# Reading a nanobody interface on a MORN repeat variant, one mutation at a time

The target is a MORN repeat variant from Streptomycetaceae.

Target sequence: MTRVNVDDPELDAELDQSVTYQGRLFTGETYEENPRTRVVVAETTYRDGLEDGPTRGWYPDGEIEFEGTVERGLPKGVWRSWHRNGRLAEEKEFGGRQGGVVALRRWSEDGELVEERTFGD

Starting nanobody: QVQLQESGGGLVQAGGSLRLSCAASGTIFIHNAMGWYRQAPGKEREFVATIRYSGSTDYADSVKGRFTISRDNAKNTVYLQMNSLKPEDTAVYYCAVVPWKYYRDPNAPPYWGQGTQVTVSS

Computed backbone of the complex, before any changes:
């Protein structure tokens, strides 16, 4: 049940990007709210101070904007984003050296595929 | 792992405007801030402006009301609209990614762009 607002004064982000809560490496979830609406617009997951697990972002009105997974501080698998109208906008596949993008697809707001690329070594 | 590319600098007369862009390649953790810093000749680097994924912003007092930071999350790109430019704004402007709690410390960012020169003539 450890879910912490990113502005909690006991949650710290160190210069090496590790995260602590009350002085200990953090395991749990963090969330961030839009400053005007107070709607949660970002959340991610930590294990032992490193980002590890699901991460998501939302438009201010609560519609999903993106989601993906991080493993040991690096993006993993397919990350997806959506247009404000709810249609898929982008898929990025991560799996290269140091978590780089290996494939990309983009769609218009009307649902048409408008870009598709694979990236080499 | 994060590469930052600034653009948009140049020479402008006092009172003029410029818009800086910073494109990030690679992955930026959702709670990190992206920001602008500047260094004038003979001076230490200073914080200018920052924006988080949520849209929360902060500015140095010297630029409030004249500069506006914005962000395109889909492109991992931040922009700095600089209006009412003064000769005192002359500096190399750097883009950086920084832990969200430390953005005001100009020594905190672990990664910087190469910088873009802004020169404001009288």
């Amino acid at each position: 049940m450890t879910r912490v607002n990113v502005d909690d004064p006991e949650l710290d982000a160190e210069l090496d990007q590790s995260v602590t809560y009350q002085g200990r490496l953090f395991t749990g979830e963090t969330y961030e709210e839009n400053p005007r609406t107070r709607v949660v617009v970002a959340e991610t997951t930590y294990r032992d101070g490193l980002e590890d697990g699901p991460t998501r972002g939302w438009y201010p009105d609560g519609e999903i904007e993106f989601e993906g997974t991080v493993e040991r501080g690096l993006p993993k698998g397919v990350w997806r984003s959506w247009h404000r109208n709810g249609r898929l906008a982008e898929e990025k596949e991560f799996g290269g050296r140091q978590g780089g993008v290996v494939a990309l697809r983009r769609w218009s707001e009307d649902g048409e595929l408008v870009e598709e690329r694979t990236f080499g070594d | 792992q994060v590469q930052l590319q600034e653009s948009g600098g140049g020479l402008v007369q006092a009172g003029g405007s410029l818009r800086l862009s910073c494109a990030a390649s690679g992955t930026i953790f959702i709670h990190n801030a992206m920001g602008w810093y500047r260094q004038a000749p003979g001076k230490e680097r200073e914080f200018v402006a920052t924006i988080r994924y949520s849209g929360s912003t902060d500015y140095a007092d010297s630029v409030k009301g004249r500069f506006t930071i914005s962000r395109d999350n889909a492109k991992n790109t931040v922009y700095l609209q600089m209006n009412s430019l003064k000769p005192e704004d002359t500096a190399v402007y750097y883009c950086a990614v920084v832990p969200w709690k430390y953005y005001r410390d100009p020594n905190a960012p672990p990664y910087w762009g190469q910088g873009t020169q802004v020169t404001v003539s009288s």

Every structure here, and every verdict on binding, comes from computation and not from an experiment. Residues are numbered sequentially along each chain, not by an antibody scheme.

## CDR1 and the early part of CDR3

The first round makes the mutation H31I in CDR1. In the starting design, the binder's H31 hydrogen-bonds to the target's T30 and E32 and packs against V6, Y31 and A42. With isoleucine there, predicted affinity decreases, and the starting design remains the working design. I31 now rests on the target's A13 and V19, while W100 of the binder loses its own contact with A13. The likely cost is polar: isoleucine's side chain cannot hydrogen-bond, so T30 and E32 lose their partner.

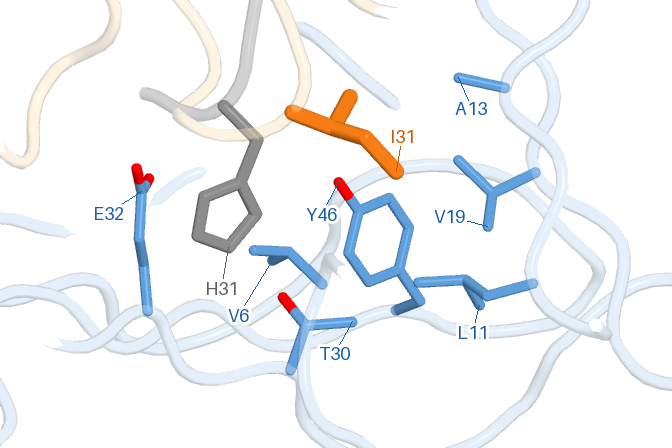
Close-up of H31I, with the old side chain in gray, the new one in orange and the target's V6, L11, A13, V19, T30, E32 and Y46 in blue. Only one of the repeated predictions is pictured each time, with dashes for its possible hydrogen bonds; a bond that most other predictions lack is treated as absent in the text.

The next round turns to CDR3 with P99G/K101R. In the working design, P99 packs on the target's L15, and the side chain of K101 hydrogen-bonds to the backbone of D8 and L11. Predicted binding is sharply reduced, and neither mutation is kept. The model no longer places the variant on the target with confidence, so there are no new contacts to interpret. Glycine gives up proline's packing surface, which may contribute, but the pair does not show which change matters more.

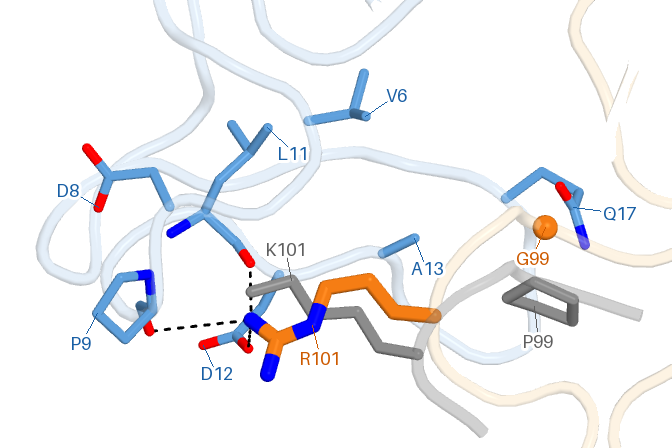
Close-up of K101R and P99G, with the target's V6, D8, P9, L11, D12, A13 and Q17.

## The CDR2 arginine and its neighbours

R52N comes next, alone. R52 sits in CDR2 between two acidic target residues, D7 and E32; it forms salt bridges with both and also packs on E32. Predicted affinity drops by a large margin, and R52 stays. The variant has no reliable modelled placement. Since this is a single mutation, the inference is fairly direct: asparagine is polar but uncharged, so it cannot replace arginine's salt bridges to the two acids.

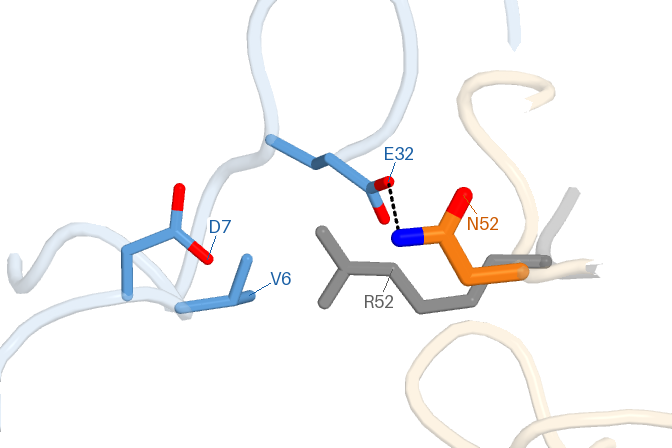
Close-up of R52N, with the target's V6, D7 and E32.

The following round combines F29R/R52L. F29, in CDR1, packs on the target's Q17, E51 and G73, while R52 makes the salt bridges just described. Predicted binding is again much reduced, and the working design does not change. No trustworthy interface emerges from the model. Leucine, like asparagine, lacks the positive charge that D7 and E32 appear to need, which could account for much of the loss; what F29R adds cannot be separated out.

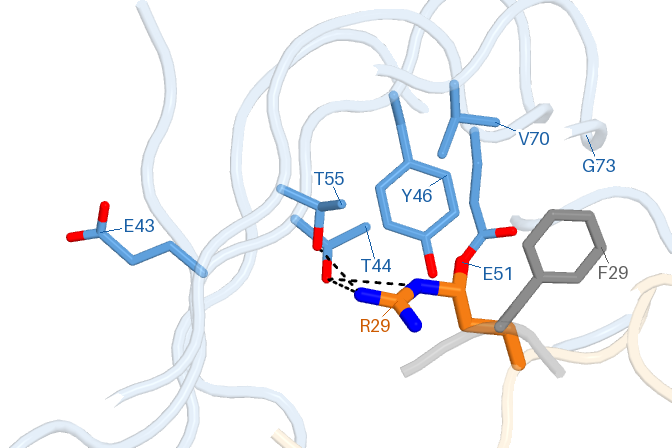
Close-up of F29R, with the target's E43, T44, Y46, E51, T55, V70 and G73.

S54I/W100M then changes one residue in CDR2 and one in CDR3. S54 hydrogen-bonds to the target's E32 and packs on it. W100 packs on V6, L11 and A13, and its side chain hydrogen-bonds to the backbone of V6. Predicted affinity is far lower, and both original residues are retained. The modelled complex is too uncertain to yield contacts. Both replacements remove a side chain that was hydrogen-bonding, a plausible shared weakness, but the blame cannot be divided between them.

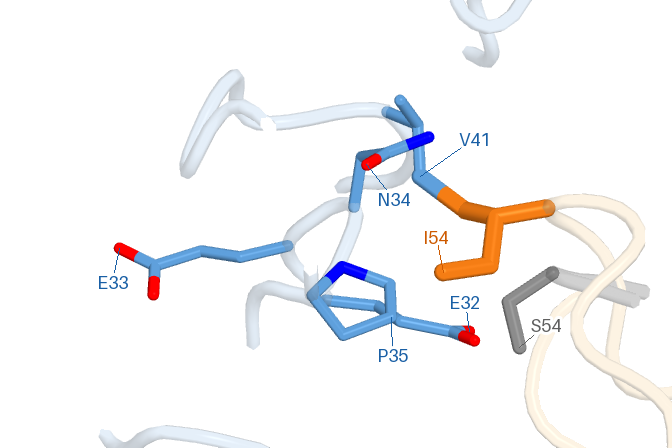
Close-up of S54I, with the target's E32, E33, N34, P35 and V41.

## Aromatic side chains across the three loops

Y53S tests another CDR2 position. Y53 lies over the target's A42, G57 and F66 and hydrogen-bonds to E65. With serine, predicted affinity is lower, and Y53 remains in the working design. S53 hydrogen-bonds to E32 instead. Nearby, I30 gains packing on T55 and the backbone of the binder's A74 hydrogen-bonds to E65, but the binder's D72 now lies close to that same acid, where like charges should repel. The main loss is probably the broad aromatic surface, which serine is too small to replace.

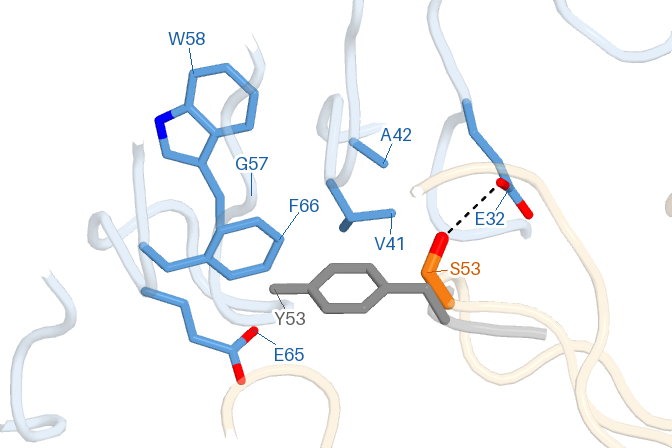
Close-up of Y53S, with the target's E32, V41, A42, G57, W58, E65 and F66.

In F29I/S54Y, a CDR1 aromatic becomes aliphatic while a small CDR2 residue becomes a large aromatic. The old F29 contacts Q17, E51 and G73 on the target; the old S54 hydrogen-bonds to and packs on E32. Predicted binding is greatly reduced, so neither change is carried forward. With no dependable pose, the new side chains cannot be assigned partners. Tyrosine is much bulkier than serine and may not fit beside E32, though F29I could equally be responsible.

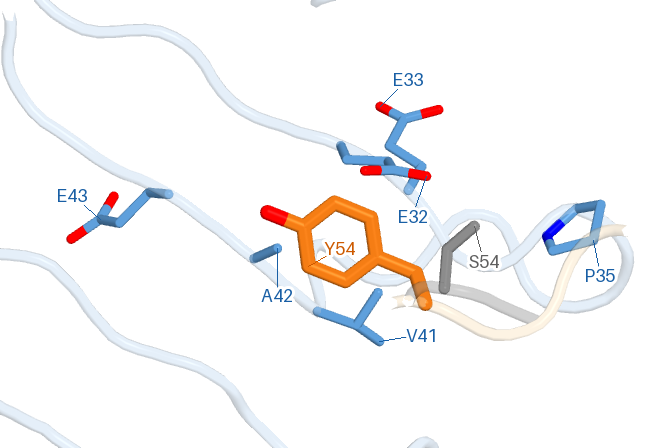
Close-up of S54Y, with the variant laid onto the earlier design's pose and the target's E32, E33, P35, V41, A42 and E43.

W100Y now tests the CDR3 tryptophan by itself. W100 packs on the target's V6, L11 and A13 and hydrogen-bonds to the backbone of V6. Predicted affinity decreases, and W100 is kept. Y100 makes only marginal contact with D7. Some contacts appear elsewhere: H31 hydrogen-bonds to Y46, the backbone of S54 to E32, and P99 packs on A13. Others vanish, namely I30 on F66 and Y102 on A13. Tyrosine is aromatic too, but smaller, so a likely reason is that it cannot cover the nonpolar patch that tryptophan fills.

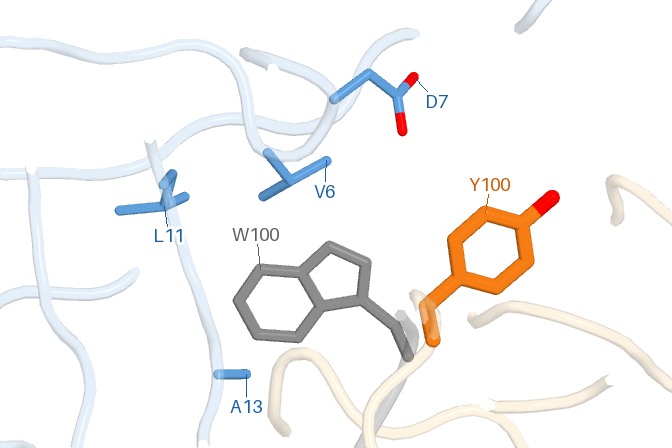
Close-up of W100Y, with the target's V6, D7, L11 and A13.

F29K/K101R brings two positions back together. F29 still packs on Q17, E51 and G73, and K101 still hydrogen-bonds to the backbone of D8 and L11. Predicted affinity falls steeply, and both mutations are dropped. Once more the model gives no settled interface. Lysine replaces the aromatic surface of F29 with a flexible charged chain, a reasonable suspect. K101R preserves the charge, so charge alone does not explain the result if that mutation contributes.

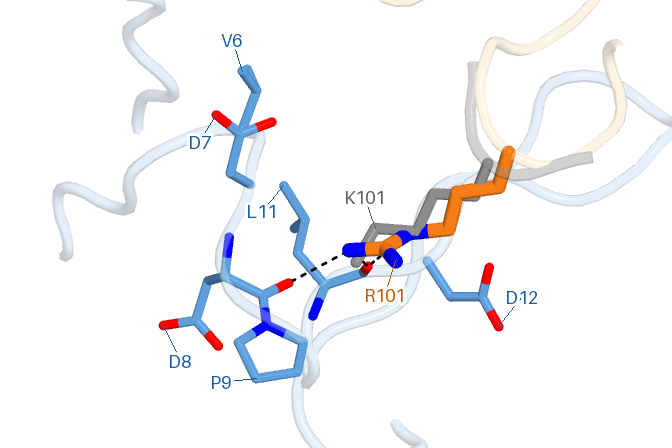
Close-up of K101R, with the target's V6, D7, D8, P9, L11 and D12.

## The later part of CDR3

P110F is a single change near the end of CDR3. P110 has no lasting contact with the target in the working design. With phenylalanine, predicted affinity increases, and P110F is carried forward: the working design now has F110. The new ring packs on the target's Q17, a contact F29 gives up. Elsewhere, W100 adds packing on V19, K101 forms a salt bridge with D12, and the backbone of S54 hydrogen-bonds to N34, while K101 loses its bond to D8 and Y102 its packing on A13. The simplest inference is that a large aromatic side chain makes use of a position that was idle.

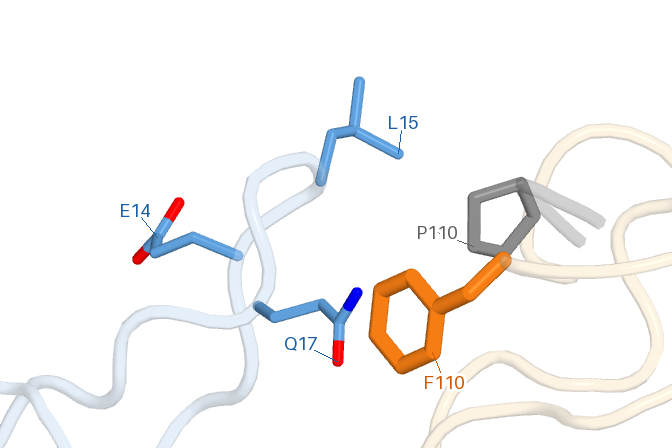
Close-up of P110F, with the target's E14, L15 and Q17.

The next round makes K101P/Y102K in this new background. K101 now holds a salt bridge with the target's D12 and a hydrogen bond to the backbone of L11; Y102 hydrogen-bonds to and packs on D12. Predicted binding is much reduced, and the working design keeps K101 and Y102. The placement on the target is no longer reliable. Proline has neither the charge nor the side-chain hydrogen bonding of lysine, so losing K101's partners is a likely factor. The lysine introduced next door evidently does not compensate, though its own effect is unknown.

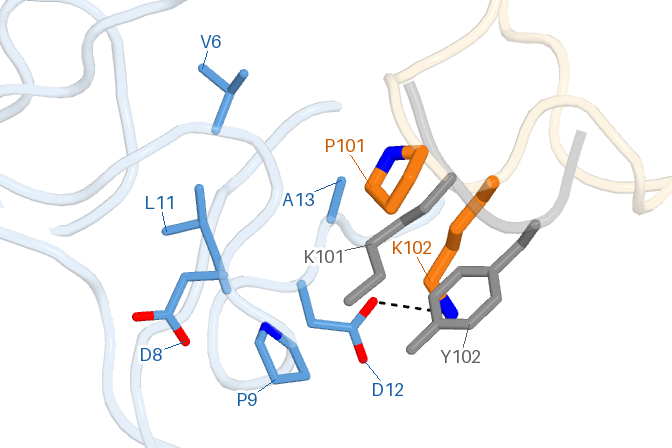
Close-up of K101P and Y102K, with the target's V6, D8, P9, L11, D12 and A13.

## CDR1 and CDR2 over the target's strands

Y53H returns to the CDR2 tyrosine, which still packs on A42, G57 and F66 and hydrogen-bonds to E65. Predicted affinity decreases, and Y53 stays. H53 keeps the hydrogen bond to E65 and the packing on F66, but not the contacts with A42 and G57; the backbone of S54 also loses its bond to N34. Histidine's ring is smaller and more polar than tyrosine's, which probably leaves this largely nonpolar surface less well covered.

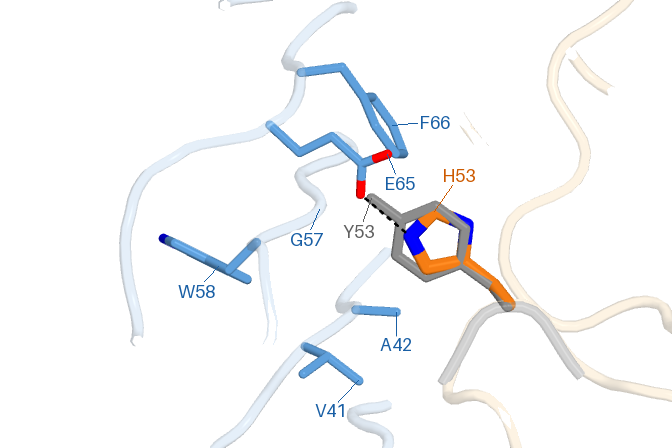
Close-up of Y53H, with the target's V41, A42, G57, W58, E65 and F66.

H31N/F110L pairs a CDR1 change with one at the recently altered CDR3 position. H31 hydrogen-bonds to T30 and E32 and packs on V6, T30, Y31 and A42, while F110 packs on Q17. Predicted binding is reduced, and neither mutation is adopted. N31 hydrogen-bonds to Y46 instead, and L110 still packs on Q17. K101 regains its bond to the backbone of D8, and Y102 its packing on A13. Asparagine is polar but smaller than histidine, so the lost reach at position 31 may matter, although the pair leaves this open.

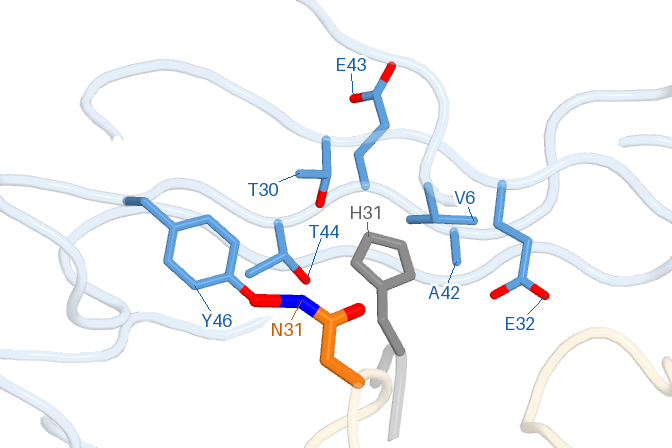
Close-up of H31N, with the target's V6, T30, E32, A42, E43, T44 and Y46.

Y53R/F110P puts an arginine in CDR2 and restores the original proline in CDR3. Y53 has its familiar contacts with A42, G57, F66 and E65; F110 packs on Q17. Predicted affinity is far lower, and the working design keeps Y53 and F110. R53 packs on F66 only, P110 has little more than a glancing contact with Q17, F29 loses E51 and G73, and R52 no longer packs on E32. Arginine's charge could in principle suit E65, but no such contact forms; the missing aromatic surface at both positions is a likely part of the loss.

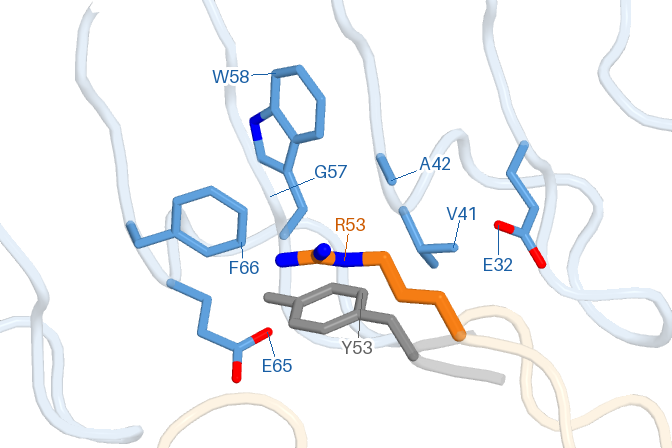
Close-up of Y53R, with the target's E32, V41, A42, G57, W58, E65 and F66.

I30L makes a subtle change in CDR1. I30 packs on the target's A42, T44 and F66. Predicted affinity is lower with leucine, and I30 remains. L30 touches A42, T55 and F66, so it still has nonpolar packing. The neighbouring H31, however, loses its hydrogen bond to E32 and its packing on Y31 and A42. Leucine and isoleucine are alike in size and polarity, so their basic chemistry does not explain the result; the disturbance around H31 is one possibility.

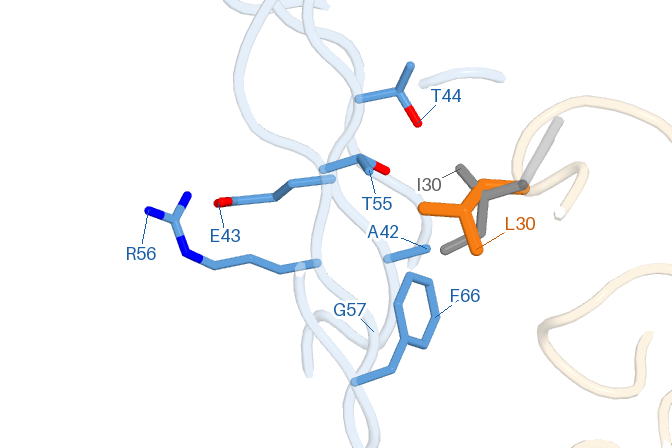
Close-up of I30L, with the target's A42, E43, T44, T55, R56, G57 and F66.

## CDR1 paired with CDR3 and CDR2

H31I/A108R repeats the mutation from the first round, now alongside a new one in CDR3. H31 still bonds to T30 and E32 and packs on V6, T30, Y31 and A42; A108 has no steady contact with the target. Predicted affinity increases, and both mutations enter the working design. I31 packs only on V6. R108 packs on L15, and its side chain hydrogen-bonds to the backbone of A13. S56 gains packing on P35, while the backbone of S54 loses N34. Since H31I alone was predicted to weaken the starting design, R108's added contacts are the likelier source of the gain, but the changed background leaves some doubt.

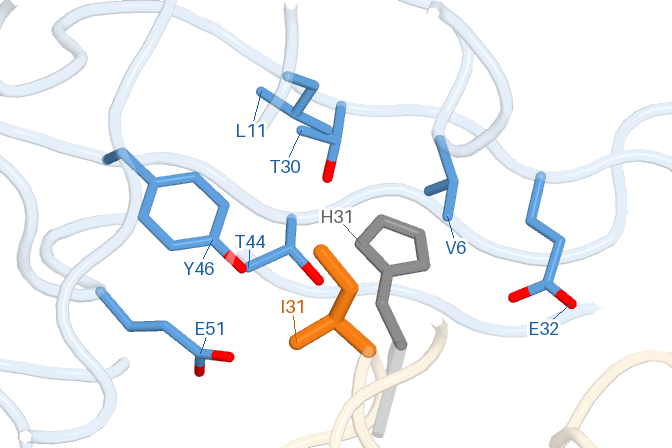
Close-up of H31I, with the target's V6, L11, T30, E32, T44, Y46 and E51.

I30P/S54N changes CDR1 and CDR2 together. In the current model I30 packs on F66 alone, and S54 hydrogen-bonds to and packs on E32. Predicted binding is improved, and both mutations are kept. P30 packs on A42 and F66. N54 packs on E32 and P35, and its side chain hydrogen-bonds to the backbone of E33. T27 and F29 both gain packing on W79, and F29 also reaches V70. In exchange, R52 loses its packing on E32, S56 its contact with P35, and Y111 a hydrogen bond to Q17. Asparagine's longer polar side chain plausibly helps it reach more of the target than serine did, but the contribution of each mutation is not isolated.

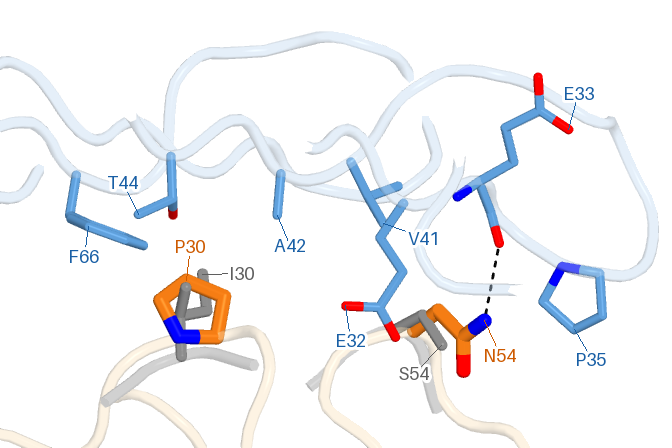
Close-up of S54N and I30P, with the target's E32, E33, P35, V41, A42, T44 and F66.

This last working design is the best overall, with predicted affinity far higher than that of the starting nanobody. It carries I30P, H31I, S54N, A108R and P110F.

Final nanobody: QVQLQESGGGLVQAGGSLRLSCAASGTIFPINAMGWYRQAPGKEREFVATIRYNGSTDYADSVKGRFTISRDNAKNTVYLQMNSLKPEDTAVYYCAVVPWKYYRDPNRPFYWGQGTQVTVSS

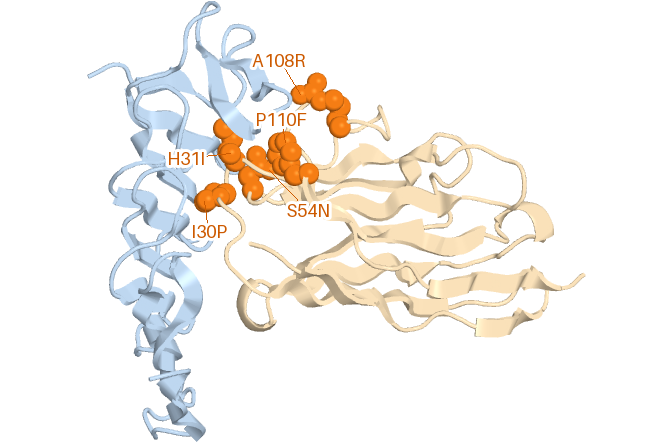
The whole final complex, with the target in pale blue, the binder in pale orange and the side chains that differ from the start shown as orange spheres.

## What this target wants from a binder

The predictions favor a positive charge at binder position 52, set between the target's D7 and E32. Arginine fills that role; the neutral asparagine fails there even as a lone change, so uncharged residues are best avoided.

They also favor large aromatics at two positions. Y53 covers A42, G57 and F66 while hydrogen-bonding to E65, and serine, histidine and arginine all accompany losses, the arginine only in a pair. W100 fills the patch around V6, L11 and A13, where tyrosine alone falls short. Position 110 benefits from phenylalanine beside Q17; leucine there was tested only together with H31N, so its own merit is unsettled.

F29 and K101 deserve caution. Every design that replaces either one is predicted to do much worse, but always with a second mutation present. Keeping an aromatic at 29 and lysine at 101, near D12 and the backbone of L11, is the safer reading. Extra positive charge is no general remedy on this acidic target: it suits position 52, and probably 108, where arginine reaches L15 and the backbone of A13, yet the designs with arginine at 29 or 53 fare badly.

Positions 30, 31 and 54 depend more on their surroundings. Isoleucine at 31 is unfavorable alone in the starting design but acceptable alongside R108 and F110. Proline at 30 and asparagine at 54 are favored as a pair, while leucine at 30 is not favored in the earlier background. At 54, a modest polar side chain that can reach E32, E33 and P35 looks most promising; the bulky or nonpolar replacements appear only in designs that do poorly, so they are a risk, not a proven fault.